A minibinder against a YokE-like PH domain-containing protein

The starting design is a 94-residue minibinder that lays its third strand alongside a strand of the target, a YokE-like PH domain-containing protein from Erysipelotrichales.

Target sequence: MKEEQIKDILLKHKIDYTKNSTIWGTIIPSISAYENGLGEVMHVMKDHILHFNSKGIAIIAVDDMLGIPREKQLVFINKSDIHGIKIRMRRTKFILSIQTNRGLIEYKIRKSILGAPWHKENLSYLLLQTV

Starting design: MVSEEEFVEKIAKRLQEGKVKLTVEKKGKTADITIKPNKEDNEIVIELERTNEEAIKILELIIKYMEKNGEDKEKLKEVKKILEKLKKEVKKEQ

The two are predicted to dock like this:
């Protein structure tokens, strides 16, 4: 999967693309994820692309069988609905927690993703810019 | 991938600049080091979960960088107190 594919989908949906702000996460299922528009298909396709920009977070499901982002499975969470974002750094994996008006959305974040080399670089960049 | 030392150096700089706040909470054999930006809206909070021994080493490295790079003795004193508190809590459980 190429980061350019993700950029093209975002731009097609008029979502601003921010450099080094795209990571890969595995959703931790919750009712709050459904309340934020992550429906049944996005719970079956457990791997998601998360893109952070100045207006919020774009979330795109990954089709594991095709190794492509699924344009029809895109959700945008507005910054106005986000109360906080936390990254809990464990030695082998991270937990991303997004606190929203409609509850907590969580992702398991691996340090690297096979077939998505941009993930490791972008995650490192995000951590350095956040502090 | 950024090294832990690079990450810790950035934290120390941000502490000296007064742009982040550091807290530590011991949870048995582990400790959580929390880095929170002082600006409120939609800021990402970083939480490092480490063994008590690793957390002590991280705090010592933060202090080392703060001593090298900054003049804010109040901020440095705060971090030193956090370190001493963690060390005392670790000793109590032996």
């Amino acid at each position: 999967m190429k980061e350019e594919q993700i950029k093209d989908i975002l731009l097609k949906h008029k979502i601003d693309y921010t450099k080094n702000s795209t990571i890969w996460g595995t959703i931790i299922p919750s009712i709050s994820a459904y309340e934020n528009g992550l429906g049944e298909v996005m719970h079956v396709m457990k791997d998601h692309i998360l893109h952070f920009n100045s207006k919020g977070i774009a979330i795109i499901a990954v089709d594991d069988m095709l190794g492509i982002p699924r344009e029809k499975q895109l959700v945008f969470i507005n910054k106005s609905d986000i109360h906080g974002i936390k990254i809990r750094m464990r030695r082998t994996k991270f937990i991303l927690s997004i606190q929203t008006n409609r509850g907590l959305i969580e992702y398991k974040i691996r340090k690297s993703i096979l077939g998505a080399p941009w993930h490791k670089e972008n995650l490192s960049y995000l951590l350095l810019q956040t502090v | 991938m950024v090294s832990e030392e690079e990450f810790v150096e950035k934290i120390a700089k941000r502490l000296q600049e007064g742009k982040v706040k550091l807290t530590v909470e011991k949870k048995g054999k582990t400790a959580d080091i929390t880095i929170k930006p002082n600006k409120e809206d939609n800021e990402i909070v970083i939480e490092l979960e480490r063994t008590n021994e690793e957390a002590i080493k991280i705090l010592e490295l933060i202090i080392k960088y703060m001593e090298k790079n900054g003049e804010d003795k109040e901020k440095l004193k705060e971090v030193k107190k956090i370190l001493e508190k963690l060390k005392k809590e670790v000793k109590k459980e032996q």

All structures and changes in binding described here come from computation rather than measurement. Binder Val45, Glu47 and Glu49 form backbone hydrogen bonds along target Ile85, Ile87 and Met89. The binder's first helix rests against the target's C-terminal helix and last residue, Val131. Each mutant is compared with the parent sequence, the best design up to that point.

The Arg50→Ala mutant should bind the target less avidly than the parent sequence. Arg50, on the binder's third strand, hydrogen-bonds to the backbone of target Met89, whereas alanine makes no lasting contact. Losing that bond is the likely cost.

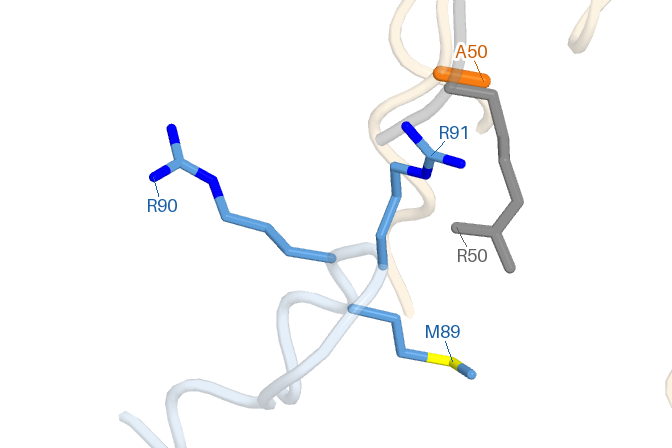
Arg50→Ala near target Met89, Arg90 and Arg91, with the old side chain in gray, the new one in orange and target residues in blue. Each close-up shows one of several predicted models, with close polar atoms joined by dashes; only those that persist from model to model count as bonds in the text.

The takeaway for Ile44→Met is that predicted binding holds steady. On the same binder strand, Ile44 lies against target Ile85, Ile87 and Thr130. The longer methionine keeps these neighbors and also reaches target Phe52, but either hydrophobic side chain seems to serve.

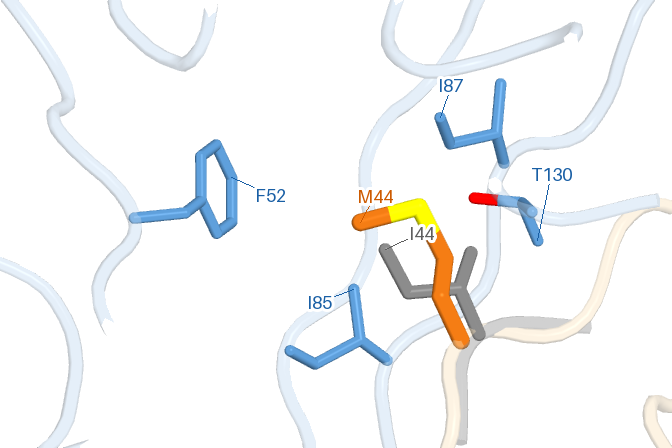
Ile44→Met with target Phe52, Ile85, Ile87 and Thr130.

Next to the parent sequence, the Arg50→Ile variant is predicted to bind far worse, and the complex cannot be modelled reliably. Like alanine, isoleucine has no side-chain donor for the backbone of target Met89, though that alone does not explain the larger loss. Arg50 stays.

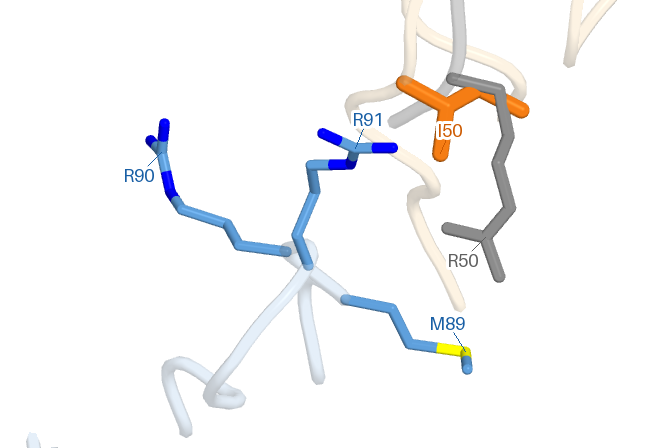
Arg50→Ile near target Met89, Arg90 and Arg91.

For Glu47→Lys, there is probably no real difference in computed affinity. The mutation replaces a salt bridge to target Lys86 with two neighboring positive charges, while the backbone bonds to target Ile87 and Met89 and the contact with Arg88 persist. That even a charge reversal is tolerated suggests the salt bridge contributes little.

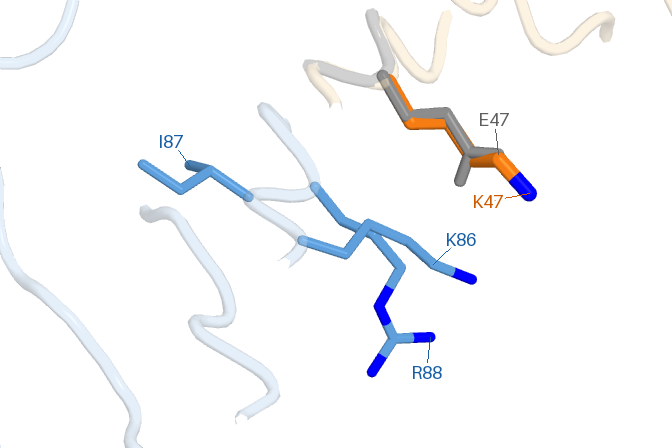
Glu47→Lys with target Lys86, Ile87 and Arg88.

If Glu54→Asp is tested, it should come out level with the parent sequence. Glu54, in the binder's second helix, forms a salt bridge with Arg91 in a target loop. Aspartate is one carbon shorter but carries the same charge and still makes the bridge.

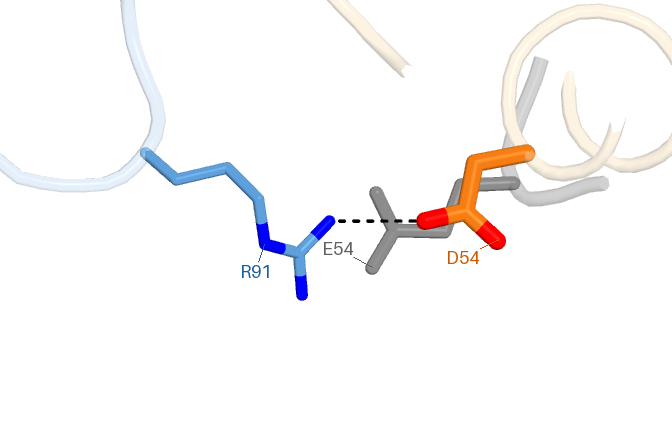
Glu54→Asp with target Arg91.

If we introduce Arg14→Leu, we expect steady binding. Arg14, in the binder's first helix, touches target Val131 and hydrogen-bonds to its backbone. Leucine keeps only the nonpolar contact, and other contacts around the helix shift, with no apparent net cost.

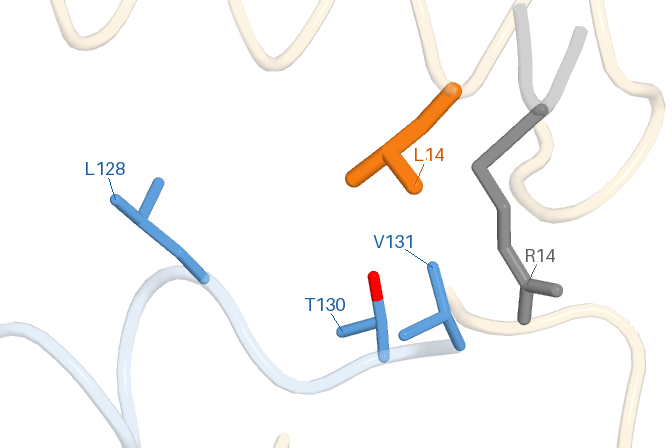
Arg14→Leu near target Leu128, Thr130 and Val131.

The Glu49→Gln mutant should bind just as the parent sequence does. Glutamine gives up the salt bridge to target Arg90, but still rests against that residue and keeps the backbone bond to target Met89. The strand pairing seems to matter more than the charge.

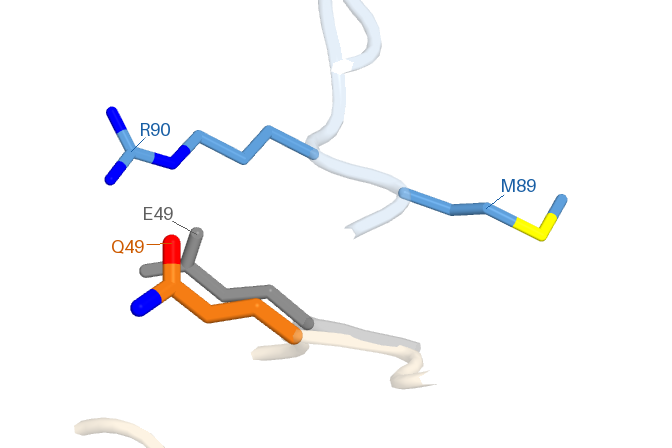
Glu49→Gln with target Met89 and Arg90.

The takeaway for Glu54→Ser is that modelled binding is about unchanged. The small, neutral serine loses the bridge to target Arg91 and has no consistent contact of its own. This bridge too looks dispensable, perhaps because water solvates the separated charges nearly as well.

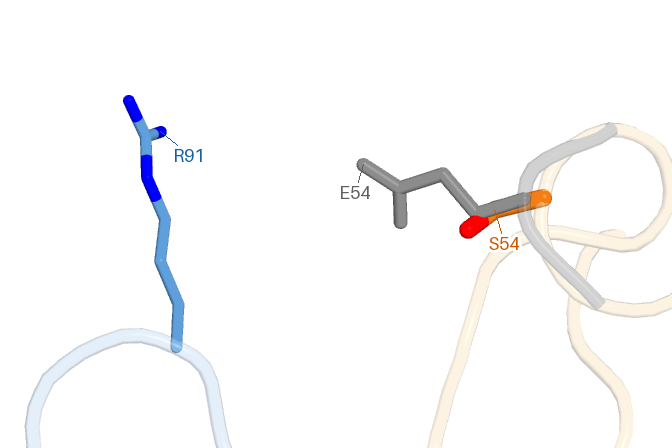
Glu54→Ser near target Arg91.

Next to the parent sequence, the Phe7→Leu variant is predicted to bind better. Phe7 projects from the binder's first helix onto target Met89, Leu127 and Val131. Leucine keeps Met89 and Leu127, while binder Val2 gains contact with target Ser124 and Leu127, and binder Ile44 with target Leu126. Removing the rigid ring may let the surfaces settle together. This mutant becomes the parent sequence.

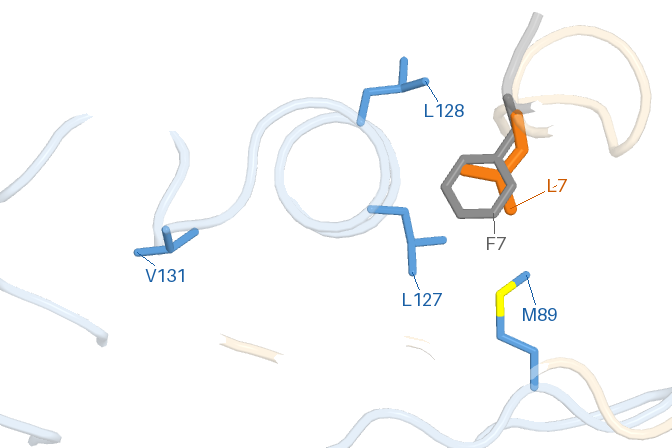
Phe7→Leu near target Met89, Leu127, Leu128 and Val131.

For Leu7→Val, there is probably a large loss in computed affinity. Valine no longer reaches target Met89 or Leu127 and touches Leu128 instead. Binder Met1 also loses target Phe94 and Leu123, and binder Lys10 loses its hydrogen bond to the target Leu128 backbone. Valine appears too short for the site, and its β-branching is less favorable in a helix. Leu7 stays.

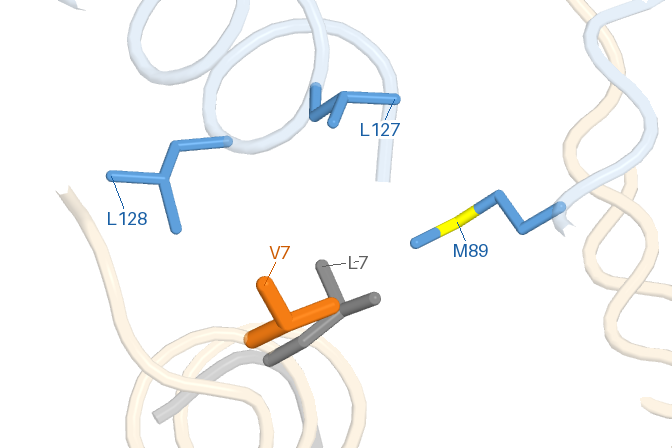
Leu7→Val near target Met89, Leu127 and Leu128.

If Leu48→His is tested, it should come out far behind the parent sequence. Leu48, on the binder's third strand, sits against target Met89, and with histidine no dependable binding arrangement emerges. A polar ring plausibly suits this hydrophobic spot poorly, but there are no contacts to confirm it.

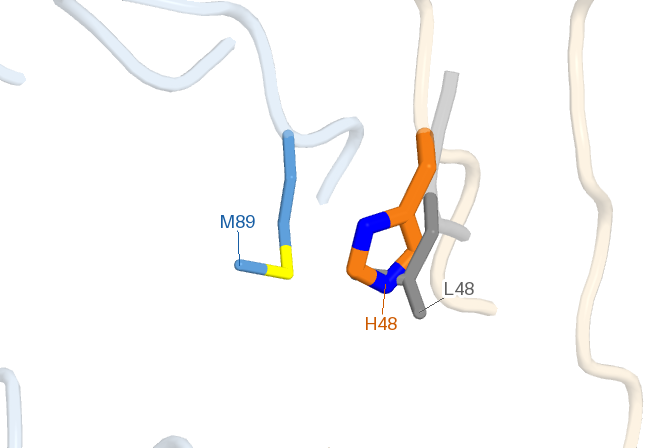
Leu48→His near target Met89.

If we introduce Arg14→Asn, we expect tighter binding. In the Leu7 parent sequence, Arg14 no longer holds a stable contact with the target. Asparagine restores both the contact with target Val131 and the hydrogen bond to its backbone. A short amide may hold this bond more easily than a long, mobile arginine, and leucine cannot offer it at all. Asn14 is carried forward.

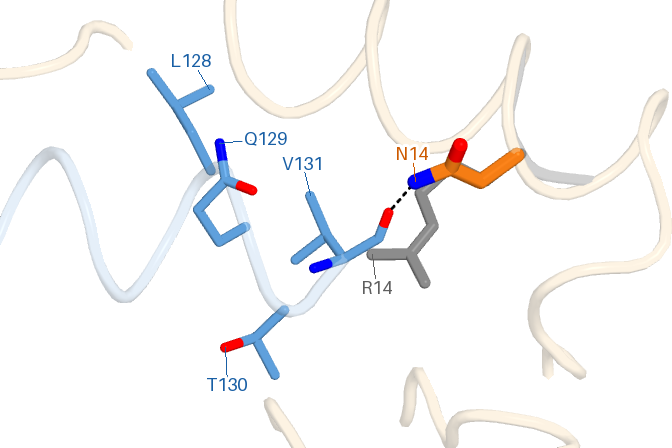
Arg14→Asn near target Leu128, Gln129, Thr130 and Val131.

The Glu47→Val mutant should bind more avidly than the parent sequence. Valine gives up the salt bridge to target Lys86 but keeps the backbone bonds and still lies against target Lys86 and Arg88. Arg88 gains a salt bridge with binder Asp32 and contact with binder Glu49, although it also comes near the positive binder Lys27. Since lysine here made no difference earlier, removing the acid is unlikely to be the whole explanation; valine's preference for strands may steady the pairing. Val47 joins the parent sequence.

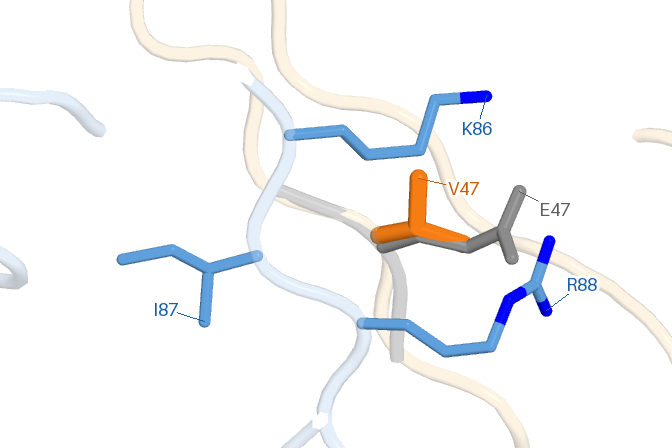
Glu47→Val with target Lys86, Ile87 and Arg88.

The takeaway for Glu49→Val is that predicted binding stays level. Glu49 now forms salt bridges with both target Arg88 and Arg90. Valine trades these for nonpolar contact with the arginines and target Met89, and keeps the backbone bond. As with glutamine, the charge appears optional.

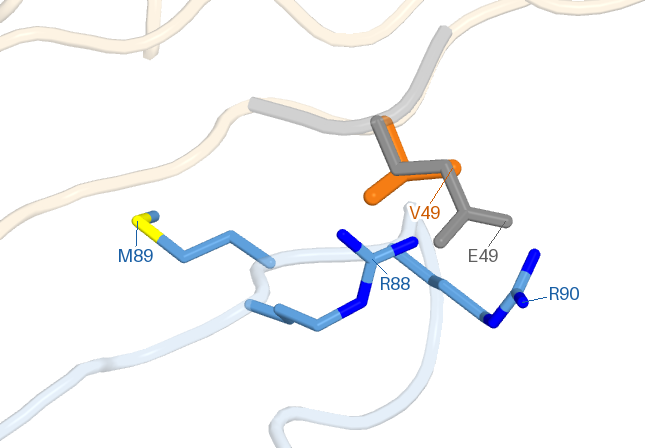
Glu49→Val with target Arg88, Met89 and Arg90.

Next to the parent sequence, the Ile46→Phe variant is predicted to bind about equally well. Ile46, on the pairing strand, touches target Ile87, Met89, Thr130 and Val131. The ring keeps Met89 and Val131 but exchanges Ile87 and Thr130 for Leu127, apparently an even trade of hydrophobic surface.

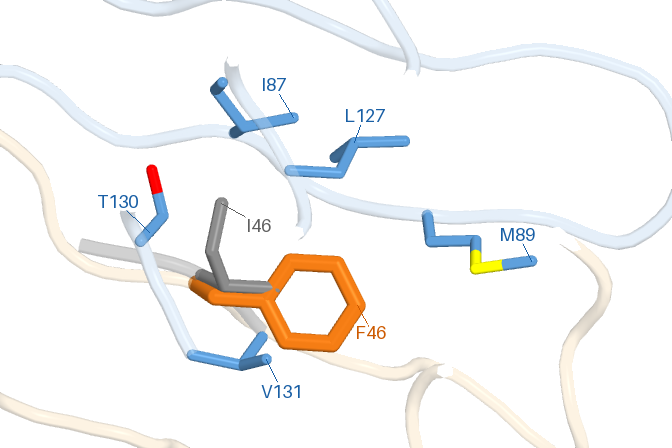
Ile46→Phe near target Ile87, Met89, Leu127, Thr130 and Val131.

For Val45→Ile, computed affinity is probably much the same. Both residues are β-branched and make the same backbone bonds to target Ile85 and Ile87. The extra carbon finds no new contact.

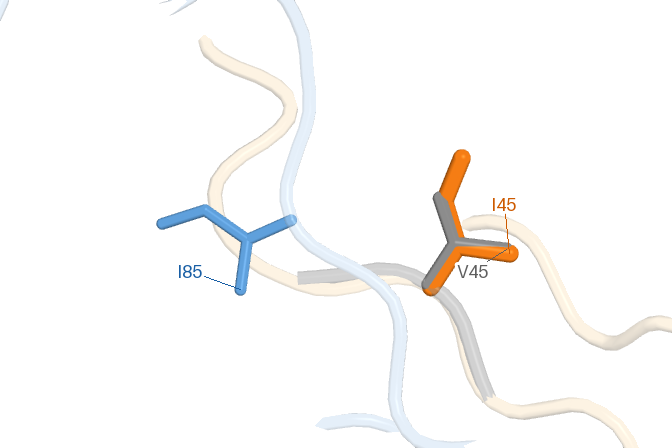
Val45→Ile with target Ile85.

If Ile35→Val is tested, it should come out even with the parent sequence. From the binder's second strand, either side chain reaches target Val131. Binder Leu48 loses contact with target Met89, at no evident cost, so histidine's effect at position 48 may involve more than that contact.

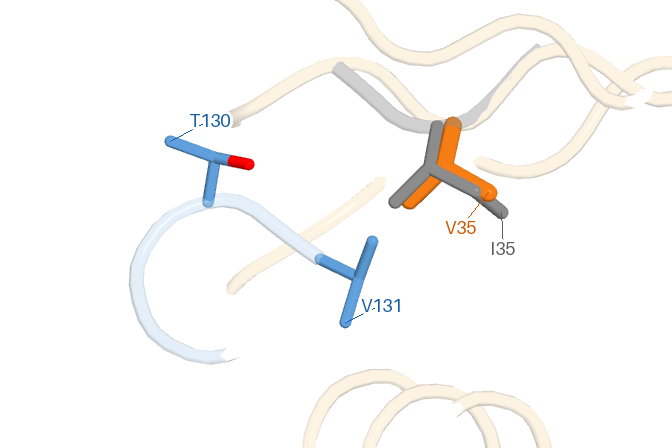
Ile35→Val near target Thr130 and Val131.

The best design overall carries Phe7→Leu, Arg14→Asn and Glu47→Val. It is predicted to bind far better than the starting design, and its interface is modelled with confidence.

Final design: MVSEEELVEKIAKNLQEGKVKLTVEKKGKTADITIKPNKEDNEIVIVLERTNEEAIKILELIIKYMEKNGEDKEKLKEVKKILEKLKKEVKKEQ

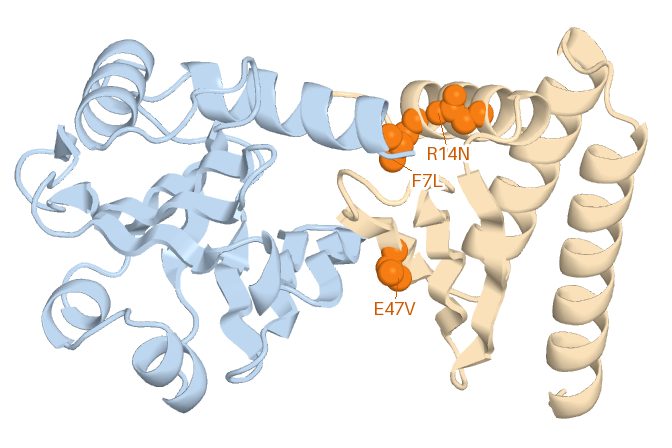
The whole final complex, with the target in pale blue, the binder in pale orange and side chains that differ from the start as orange spheres.

The predictions favor a binder that pairs positions 45, 47 and 49 with the backbone of target Ile85, Ile87 and Met89, and covers the adjoining hydrophobic surface around target Met89, Leu127 and Val131. Binder position 7 does best with leucine, position 47 with valine, and position 48 keeps its leucine. Binder positions 35, 44, 45 and 46 accept the other hydrophobic side chains tried. Hydrogen bonds to the target backbone are favored from binder Asn14, to Val131, and binder Arg50, to Met89.

Salt bridges from binder positions 47, 49 and 54 appear optional, despite the positive charges along the target strand and loop. The changes to avoid, by these predictions, are shortening position 7 to valine, putting histidine at 48, and replacing Arg50 with a nonpolar side chain such as alanine or isoleucine.